Changes to a minibinder against a Mesorhizobium PIN domain-containing protein

The target is a PIN domain-containing protein from Mesorhizobium.

Target sequence: MKVMLDTNVFNHLLEGSIDLASIPGDWEPVITHLQNDEIERTSDPTKRKALQAMVIATVTVKVATESAVWGTSRWGEAKWSGPASQYNTLKTQLDAEKRRPSNTNDALIADTCIQNGFLLVTNDQALTKVATANGCSVRDLRTKR

Starting binder sequence: SREQREKDRRRVRRLQEEARASLREYRAARAAGDRRAEDRAAHRIRALLEGIRDVREEARRQQ

Predicted starting complex, target first:
């Protein structure tokens, strides 16, 4: 089963609120270029390198997003929007929940999950609400204290 | 083979346990403000995680 990991999953793995051993071995974790781009902007070089290593160890495949957004999408890392893309709907609904800089990336990631049938792993409440309303299965892997 | 896949899964689990221990060291060093211990733990985590990736990639090539 392919499982999309949002960027905060890697922070939670590093912090210990997600246990590395709790990720089922039969899951196929995936990301887009967006998660890598967010990690590369981490200012602490020791933390950035640890997050990059976590991605390498956990992720099996990097997938293209199902839409391209000017100024965000990378050449060759995104499909230009097809008729099935829900990016605009997802972005509008996320903005209605709360306007945040991350809503563009979150909408692209959720659209990719919907189009490909991926399970989305995140603890973000607004993203969970919007993604599930649009047909995406969502899980939060954080452990209780 | 089935036996080879189980062997590879056990290898990955052992590496994951070592990585979890190194993650605990990383967090403790970071909380203590010990930059040298933090950097040493981060390097160990990186090596262990790359080892996990290498085991998984080798297993896929042998299918």
């Amino acid at each position: 089963m392919k499982v999309m990991l949002d960027t905060n999953v890697f922070n939670h793995l590093l912090e210990g609120s997600i246990d590395l051993a709790s990720i089922p071995g039969d899951w196929e974790p995936v990301i887009t270029h967006l998660q890598n781009d967010e990690i590369e902007r981490t200012s602490d070089p020791t933390k950035r390198k640890a997050l990059q290593a976590m991605v390498i160890a956990t992720v099996t495949v990097k997938v293209a997003t199902e839409s391209a957004v000017w100024g965000t999408s990378r050449w060759g890392e995104a499909k230009w929007s097809g008729p099935a893309s829900q990016y605009n709907t997802l972005k509008t609904q996320l903005d209605a929940e709360k306007r945040r800089p991350s809503n563009t990336n979150d909408a692209l990631i959720a659209d990719t999950c919907i189009q490909n049938g991926f399970l989305l792993v995140t603890n973000d409440q607004a993203l969970t609400k919007v993604a599930t309303a649009n047909g995406c299965s969502v899980r939060d892997l954080r452990t209780k204290r | 083979s089935r036996e080879q896949r189980e062997k590879d899964r056990r290898r990955v689990r052992r590496l994951q346990e070592e990585a979890r221990a190194s993650l605990r060291e990383y967090r403790a060093a970071r909380a203590a403000g010990d930059r040298r211990a933090e950097d040493r733990a981060a390097h160990r985590i990186r090596a262990l995680l790359e080892g996990i990736r290498d085991v998984r990639e080798e297993a896929r090539r042998q299918q």

All structures and effects on binding described here are computed, and none has been tested experimentally.

Phenylalanine in place of Tyr26, in the binder's first helix, produces about equivalent predicted binding. The ring still rests on target Leu14 and adds contact with target Ala50, suggesting that the hydroxyl is dispensable. The starting design remains the parent.

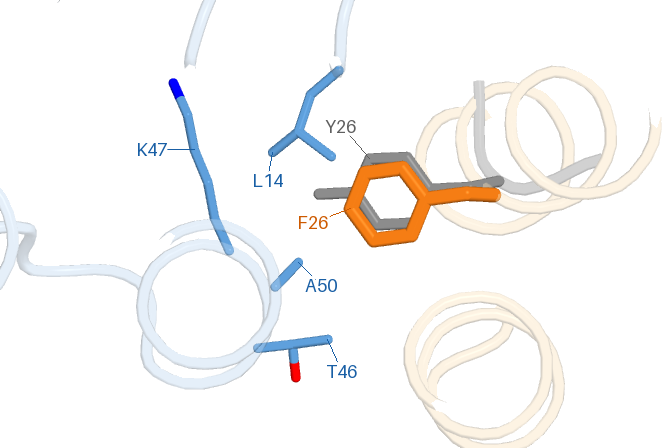
Phenylalanine in place of Tyr26 near target Leu14 and Ala50, with the old side chain gray, the new one orange and target residues blue. Each close-up shows one of several predicted models, with close polar atoms joined by dashes; the text counts only contacts that most of the models share.

Carrying glutamate in place of Gln16, methionine in place of Leu23 and leucine in place of Ala42, the binder is predicted to attach much more firmly. Leu42, on the second helix, packs against target Leu14, Thr46 and Lys47, where alanine had no stable contact. Met23 stays on target Leu14, and Glu16 only grazes target Leu20. The added nonpolar contact plausibly helps, although the binder also shifts and no change is isolated. This mutant becomes the parent.

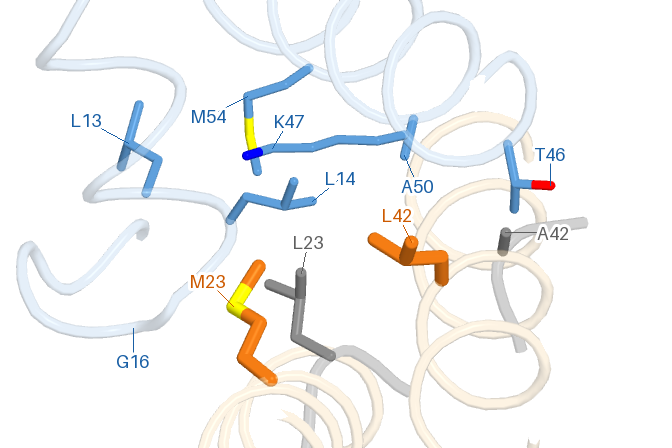
Methionine in place of Leu23 and leucine in place of Ala42, with target Leu14, Thr46 and Lys47.

For the mutant with leucine in place of Arg27, glutamine in place of Arg30, methionine in place of Leu42 and leucine in place of Ile45, binding probably deteriorates sharply. No reliable pose emerges. In the parent, Arg27 hydrogen-bonds to the backbone of target Glu15 and Arg30 pairs with its carboxylate, while the other two residues touch target Leu14. Losing the polar anchors may contribute. The parent stays.

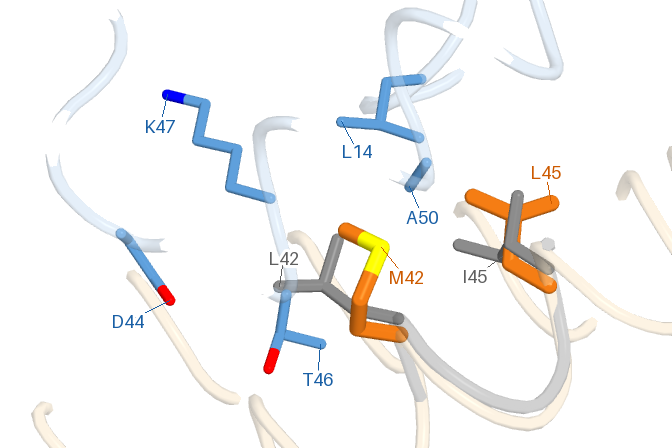
Methionine in place of Leu42 and leucine in place of Ile45, laid onto the parent's pose near target Leu14 and Thr46.

If we introduce glutamine in place of Arg35, valine in place of Leu49 and isoleucine in place of Arg56, we expect much looser binding. The salt bridge from Arg35 to target Asp44 disappears, as does the hydrogen bond from Arg56 to the backbone of target Ala57. The binder docks differently, with Val49 on target Leu20 and Met54 and its Ile56 over by target Leu14. The changes are dropped.

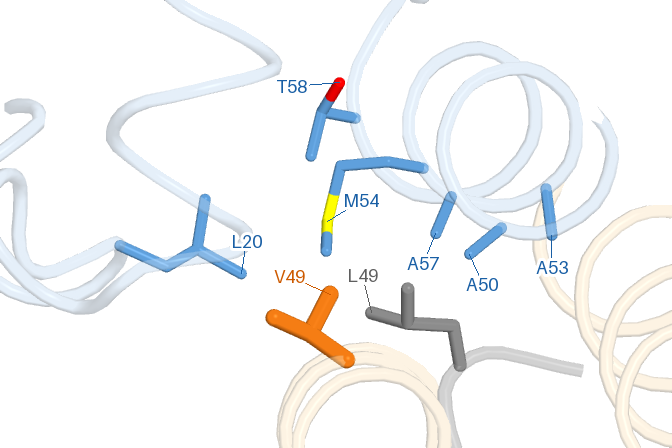
Valine in place of Leu49, with target Leu20, Ala53, Met54 and Ala57.

With alanine in place of Leu49, predicted binding improves. Leucine lay against target Ala53, Met54 and Ala57, whereas alanine meets target Ala53, Ile56 and Ala57. The smaller side chain seems to let the helices settle differently, bringing binder Met23 onto target Met54 and binder Tyr26 onto target Ala50. This mutant becomes the parent.

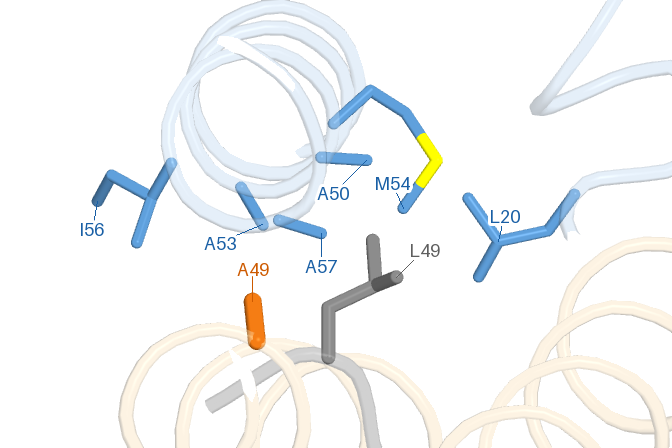
Alanine in place of Leu49, with target Ala53, Met54, Ile56 and Ala57.

Tyrosine in place of Leu42, compared with the parent, produces far looser modeled binding. Leucine now sits against target Thr46, Lys49 and Ala50, and tyrosine keeps only the last two. A rigid ring may fit this helical surface less well. Leucine is retained.

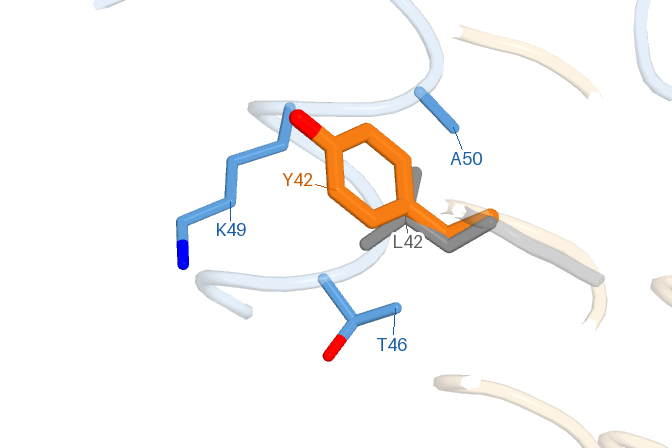
Tyrosine in place of Leu42, with target Thr46, Lys49 and Ala50.

Carrying lysine in place of Arg27, leucine in place of Ala49, glutamine in place of Glu50 and tyrosine in place of Arg60, the binder should attach far less firmly. Lys27 lacks arginine's hydrogen bond to the backbone of target Leu14, and Leu49 reverses the earlier trimming. The binder shifts and its Arg30 loses a salt bridge to target Asp44. Binder positions 50 and 60 had little contact to lose. The parent stays.

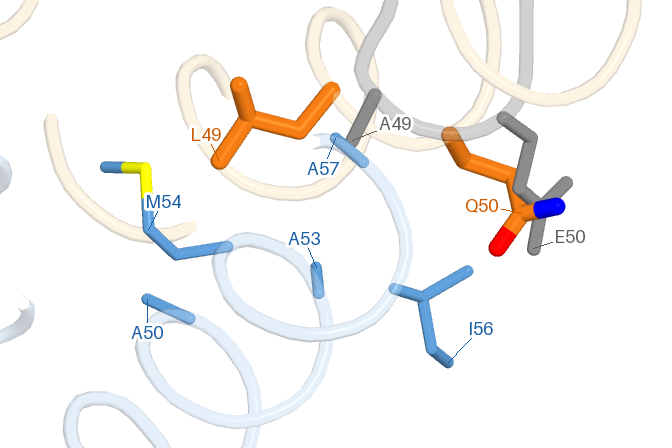
Leucine in place of Ala49 and glutamine in place of Glu50, with target Ala53, Met54, Ile56 and Ala57.

For the mutant with alanine in place of Arg30, aspartate in place of Glu38, phenylalanine in place of Leu42 and asparagine in place of Arg56, binding probably deteriorates greatly. Its placement is uncertain. Alanine cannot pair with target Asp44, and a ring again occupies binder position 42, but the causes cannot be separated. None of the changes is kept.

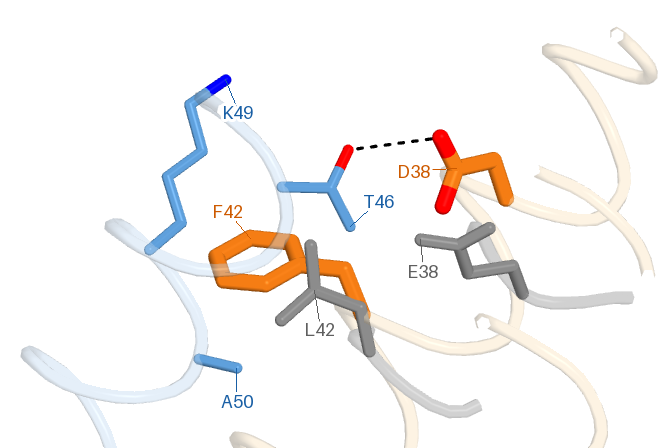
Phenylalanine in place of Leu42 and aspartate in place of Glu38, with target Thr46, Lys49 and Ala50.

If we introduce lysine in place of Arg35, arginine in place of Glu38 and glutamine in place of Arg46, the prediction is much looser binding. Two like-charge pairings vanish: binder Glu38 with target Asp44, and binder Arg46 with target Lys49. Yet binder Arg30 loses its salt bridge, perhaps because Arg38 adds positive charge nearby, and binder Tyr26 leaves target Ala50. The parent stays.

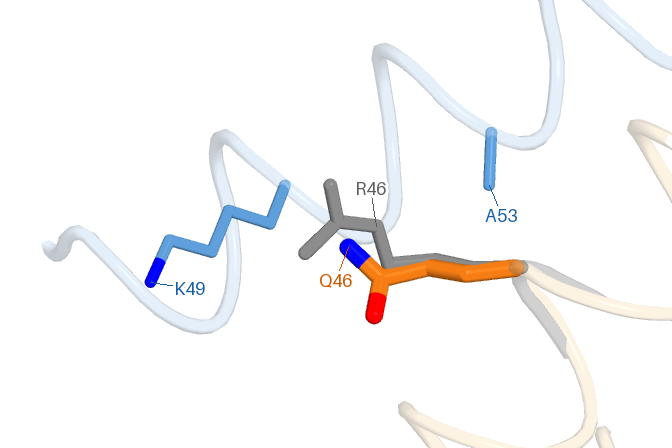
Glutamine in place of Arg46, with target Lys49 and Ala53.

With lysine in place of Arg35 alone, predicted binding holds roughly steady. Arginine only brushed target Asp44 and Thr46, and lysine hydrogen-bonds to the latter without evident benefit. This change alone thus does not explain the preceding loss. The parent stays.

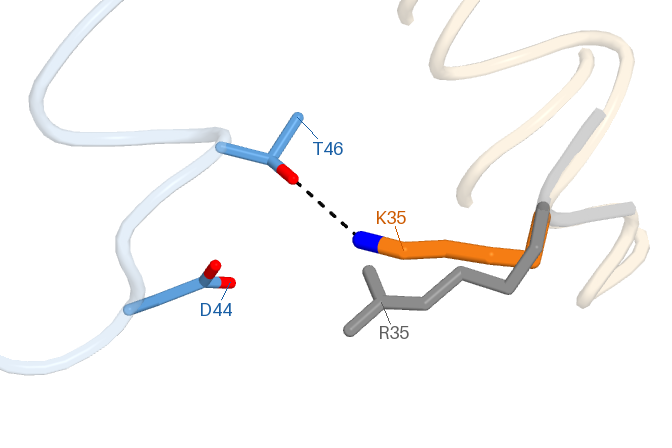
Lysine in place of Arg35, with target Asp44 and Thr46.

Glutamine in place of Arg30, arginine in place of Asp39, phenylalanine in place of Leu42 and aspartate in place of Ala49 together produce far looser predicted binding. No dependable pose is found. In the parent's arrangement, Asp49 would press a charge against nonpolar target Ala53, Ile56 and Ala57, and Gln30 could not form the salt bridge. The mutant is set aside.

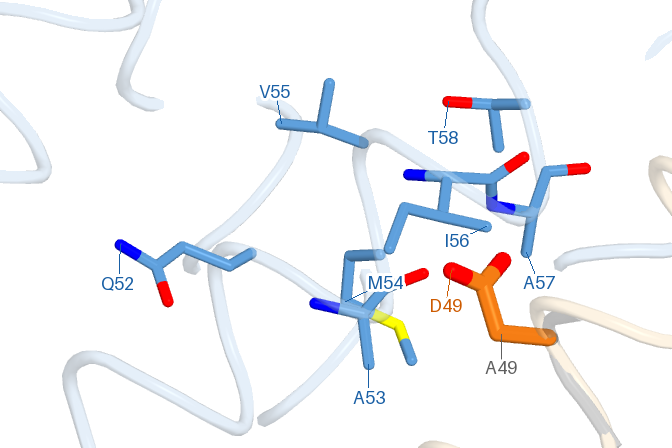
Aspartate in place of Ala49, laid onto the parent's pose near target Ala53, Ile56 and Ala57.

Carrying serine in place of Glu38, the binder is expected to attach much less firmly. Glutamate packs against target Thr46, which serine scarcely reaches, and binder Met23 also loses target Leu14. That packing, or glutamate's greater helix propensity, apparently outweighs repulsion from target Asp44. Glutamate is retained.

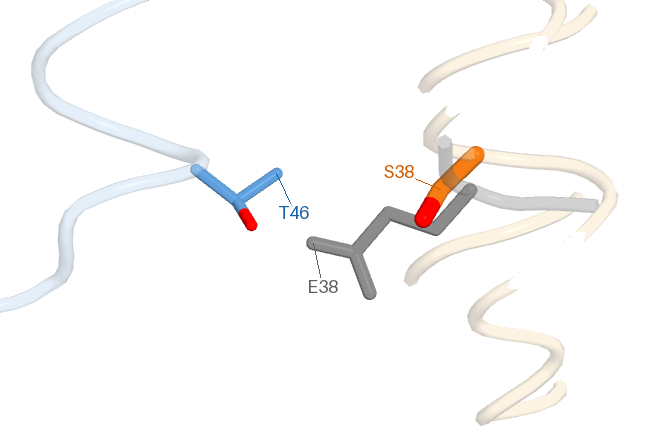
Serine in place of Glu38, with target Thr46.

For the mutant with serine in place of Arg46, threonine in place of Ile52 and lysine in place of Arg60, binding probably deteriorates severely. The model gives no trustworthy pose. Ile52 had packed against target Ala57, and both serine and threonine favor helices less than the residues they replace, though the cause is unresolved. The parent stays.

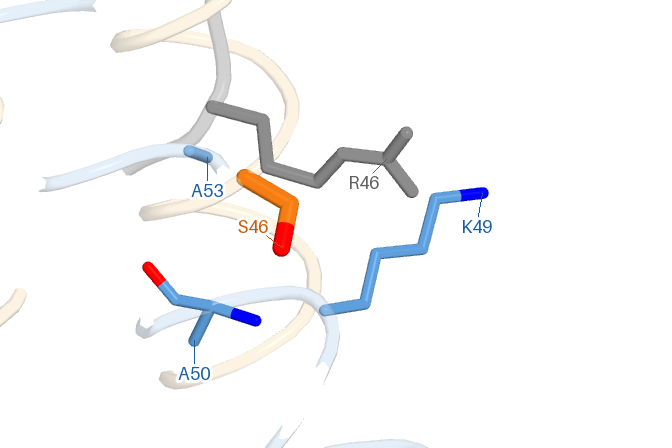
Serine in place of Arg46, with target Lys49, Ala50 and Ala53.

If we introduce alanine in place of Leu42, lysine in place of Arg46 and leucine in place of Ala49, we expect far looser binding. Ala42 merely skims target Ala50, Leu49 lies on target Leu20, Met54 and Ala57, and Lys46 meets target Ala53. New polar contacts from binder Arg35 seemingly cannot offset the return to the starting residues at positions 42 and 49. The changes are dropped.

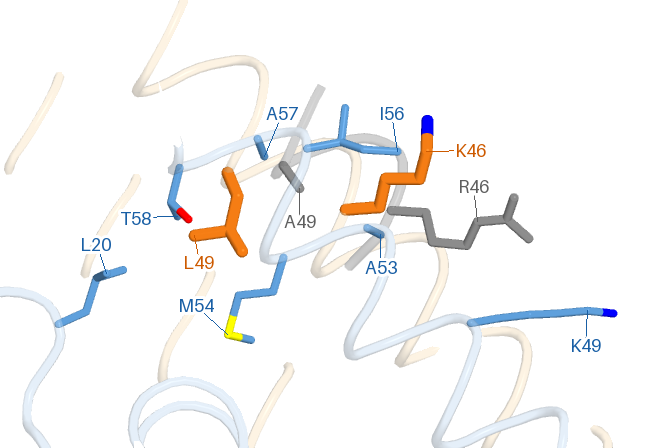
Leucine in place of Ala49 and lysine in place of Arg46, with target Leu20, Ala53, Met54 and Ala57.

With glutamine in place of Arg27, predicted binding weakens greatly, and no pose is convincing. Arginine hydrogen-bonds to the backbone of target Leu14 and lies along target Glu15. Its reach and positive charge probably suit this acidic helix end better than a shorter, neutral amide. Arginine is retained.

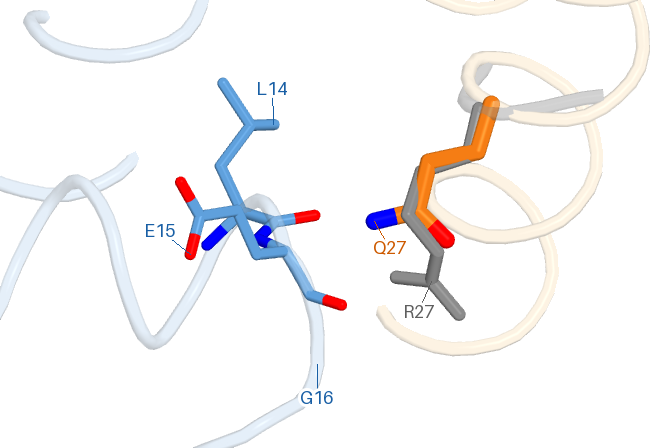
Glutamine in place of Arg27, laid onto the parent's pose near target Leu14, Glu15 and Gly16.

Asparagine in place of Glu16, serine in place of Arg46 and glutamine in place of Arg56 produce much looser modeled binding. The binder finds no reliable placement. Shortening these side chains may cost the packing of Glu16 on target Leu20 and the hydrogen bond from Arg56 to target Ala57. The parent stays.

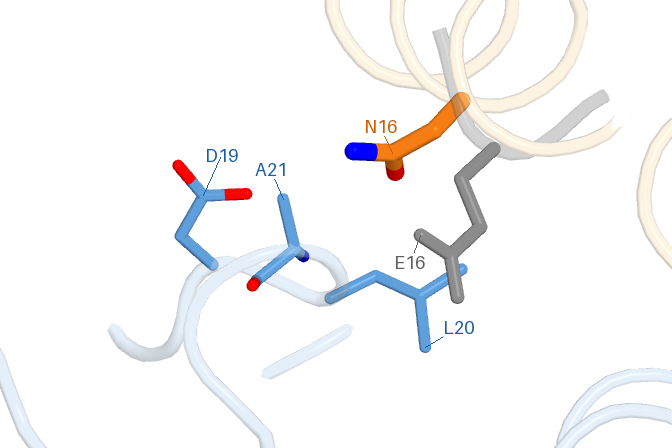
Asparagine in place of Glu16, with target Asp19, Leu20 and Ala21.

Carrying glutamate in place of Arg20, lysine in place of Arg35, glutamine in place of Arg46 and glutamine in place of Glu50, the binder is predicted to attach more firmly. Glu20 gives up arginine's salt bridge and sits near the like charge of target Asp19, but packs against the target and hydrogen-bonds to the backbone of its Leu20 and Ala21. A carboxylate suits the free amide groups at the start of a helix. Gln46 removes a like charge beside target Lys49, while Lys35 and Gln50 make only glancing contact. The credit cannot be apportioned, and this mutant becomes the parent.

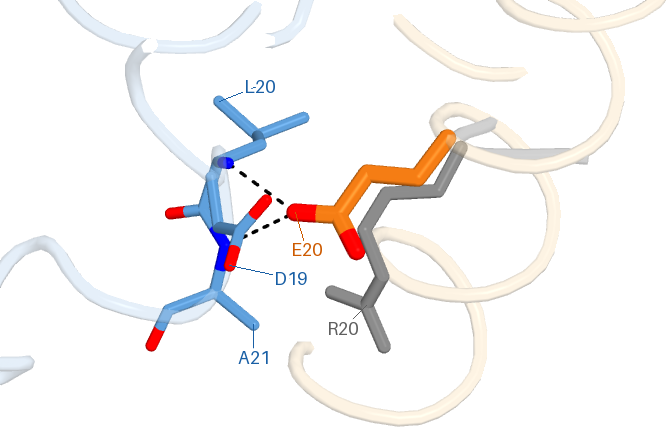
Glutamate in place of Arg20, with target Asp19, Leu20 and Ala21.

For the mutant with methionine in place of Glu20, serine in place of Glu38, tryptophan in place of Gln46 and leucine in place of Ile52, binding probably deteriorates. Met20 touches target Leu20 and Ala21 without the hydrogen bonds, while Ser38 and Leu52 loosen contact with target Thr46 and Ala57, respectively. Trp46 spreads over target Lys49, Gln52, Ala53 and Ile56, apparently without making up the loss. The parent stays.

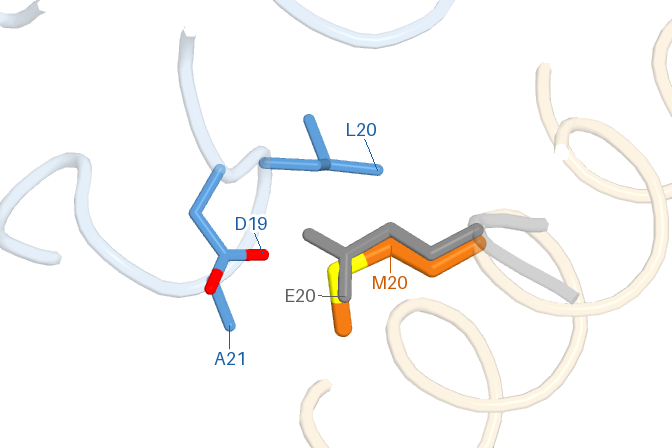
Methionine in place of Glu20, with target Asp19, Leu20 and Ala21.

The best design overall is this parent, predicted to bind far better than the start. It carries the changes to Glu16, Glu20, Met23, Lys35, Leu42, Gln46, Ala49 and Gln50.

Final binder sequence: SREQREKDRRRVRRLEEEAEASMREYRAARAAGDKRAEDRALHRIQALAQGIRDVREEARRQQ

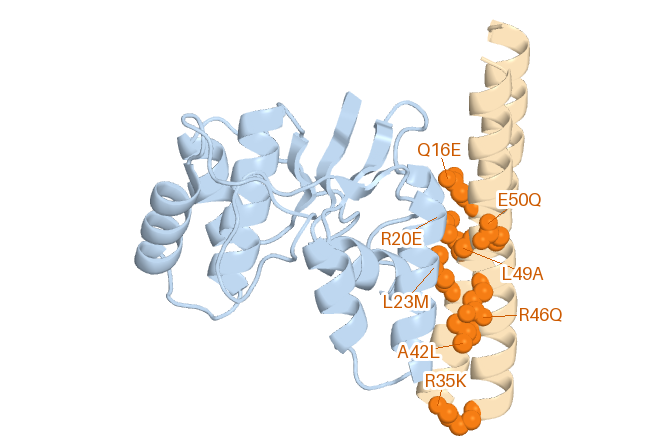
The final complex, with the target pale blue, the binder pale orange and side chains that differ from the start as orange spheres.

The predictions favor a nonpolar center sized to fit: binder Met23 against target Leu14, Leu20 and Met54, tyrosine or phenylalanine at binder position 26, leucine at 42 against target Thr46, Lys49 and Ala50, and a small alanine at 49 against target Ala53, Ile56 and Ala57. Around it they favor long polar side chains, with binder Arg27 bonding to the backbone of target Leu14 and Glu15, and binder Glu38 lying on target Thr46. Binder Glu20 at the backbone of target Leu20 and Ala21, Arg30 at target Asp44, and Ile52 and Arg56 at target Ala57 also appear useful, though they were only changed in combination. The predictions argue against a ring at binder position 42, bulk or probably charge at 49, and shortening at 27 or 38, even where that removes an apparent charge conflict.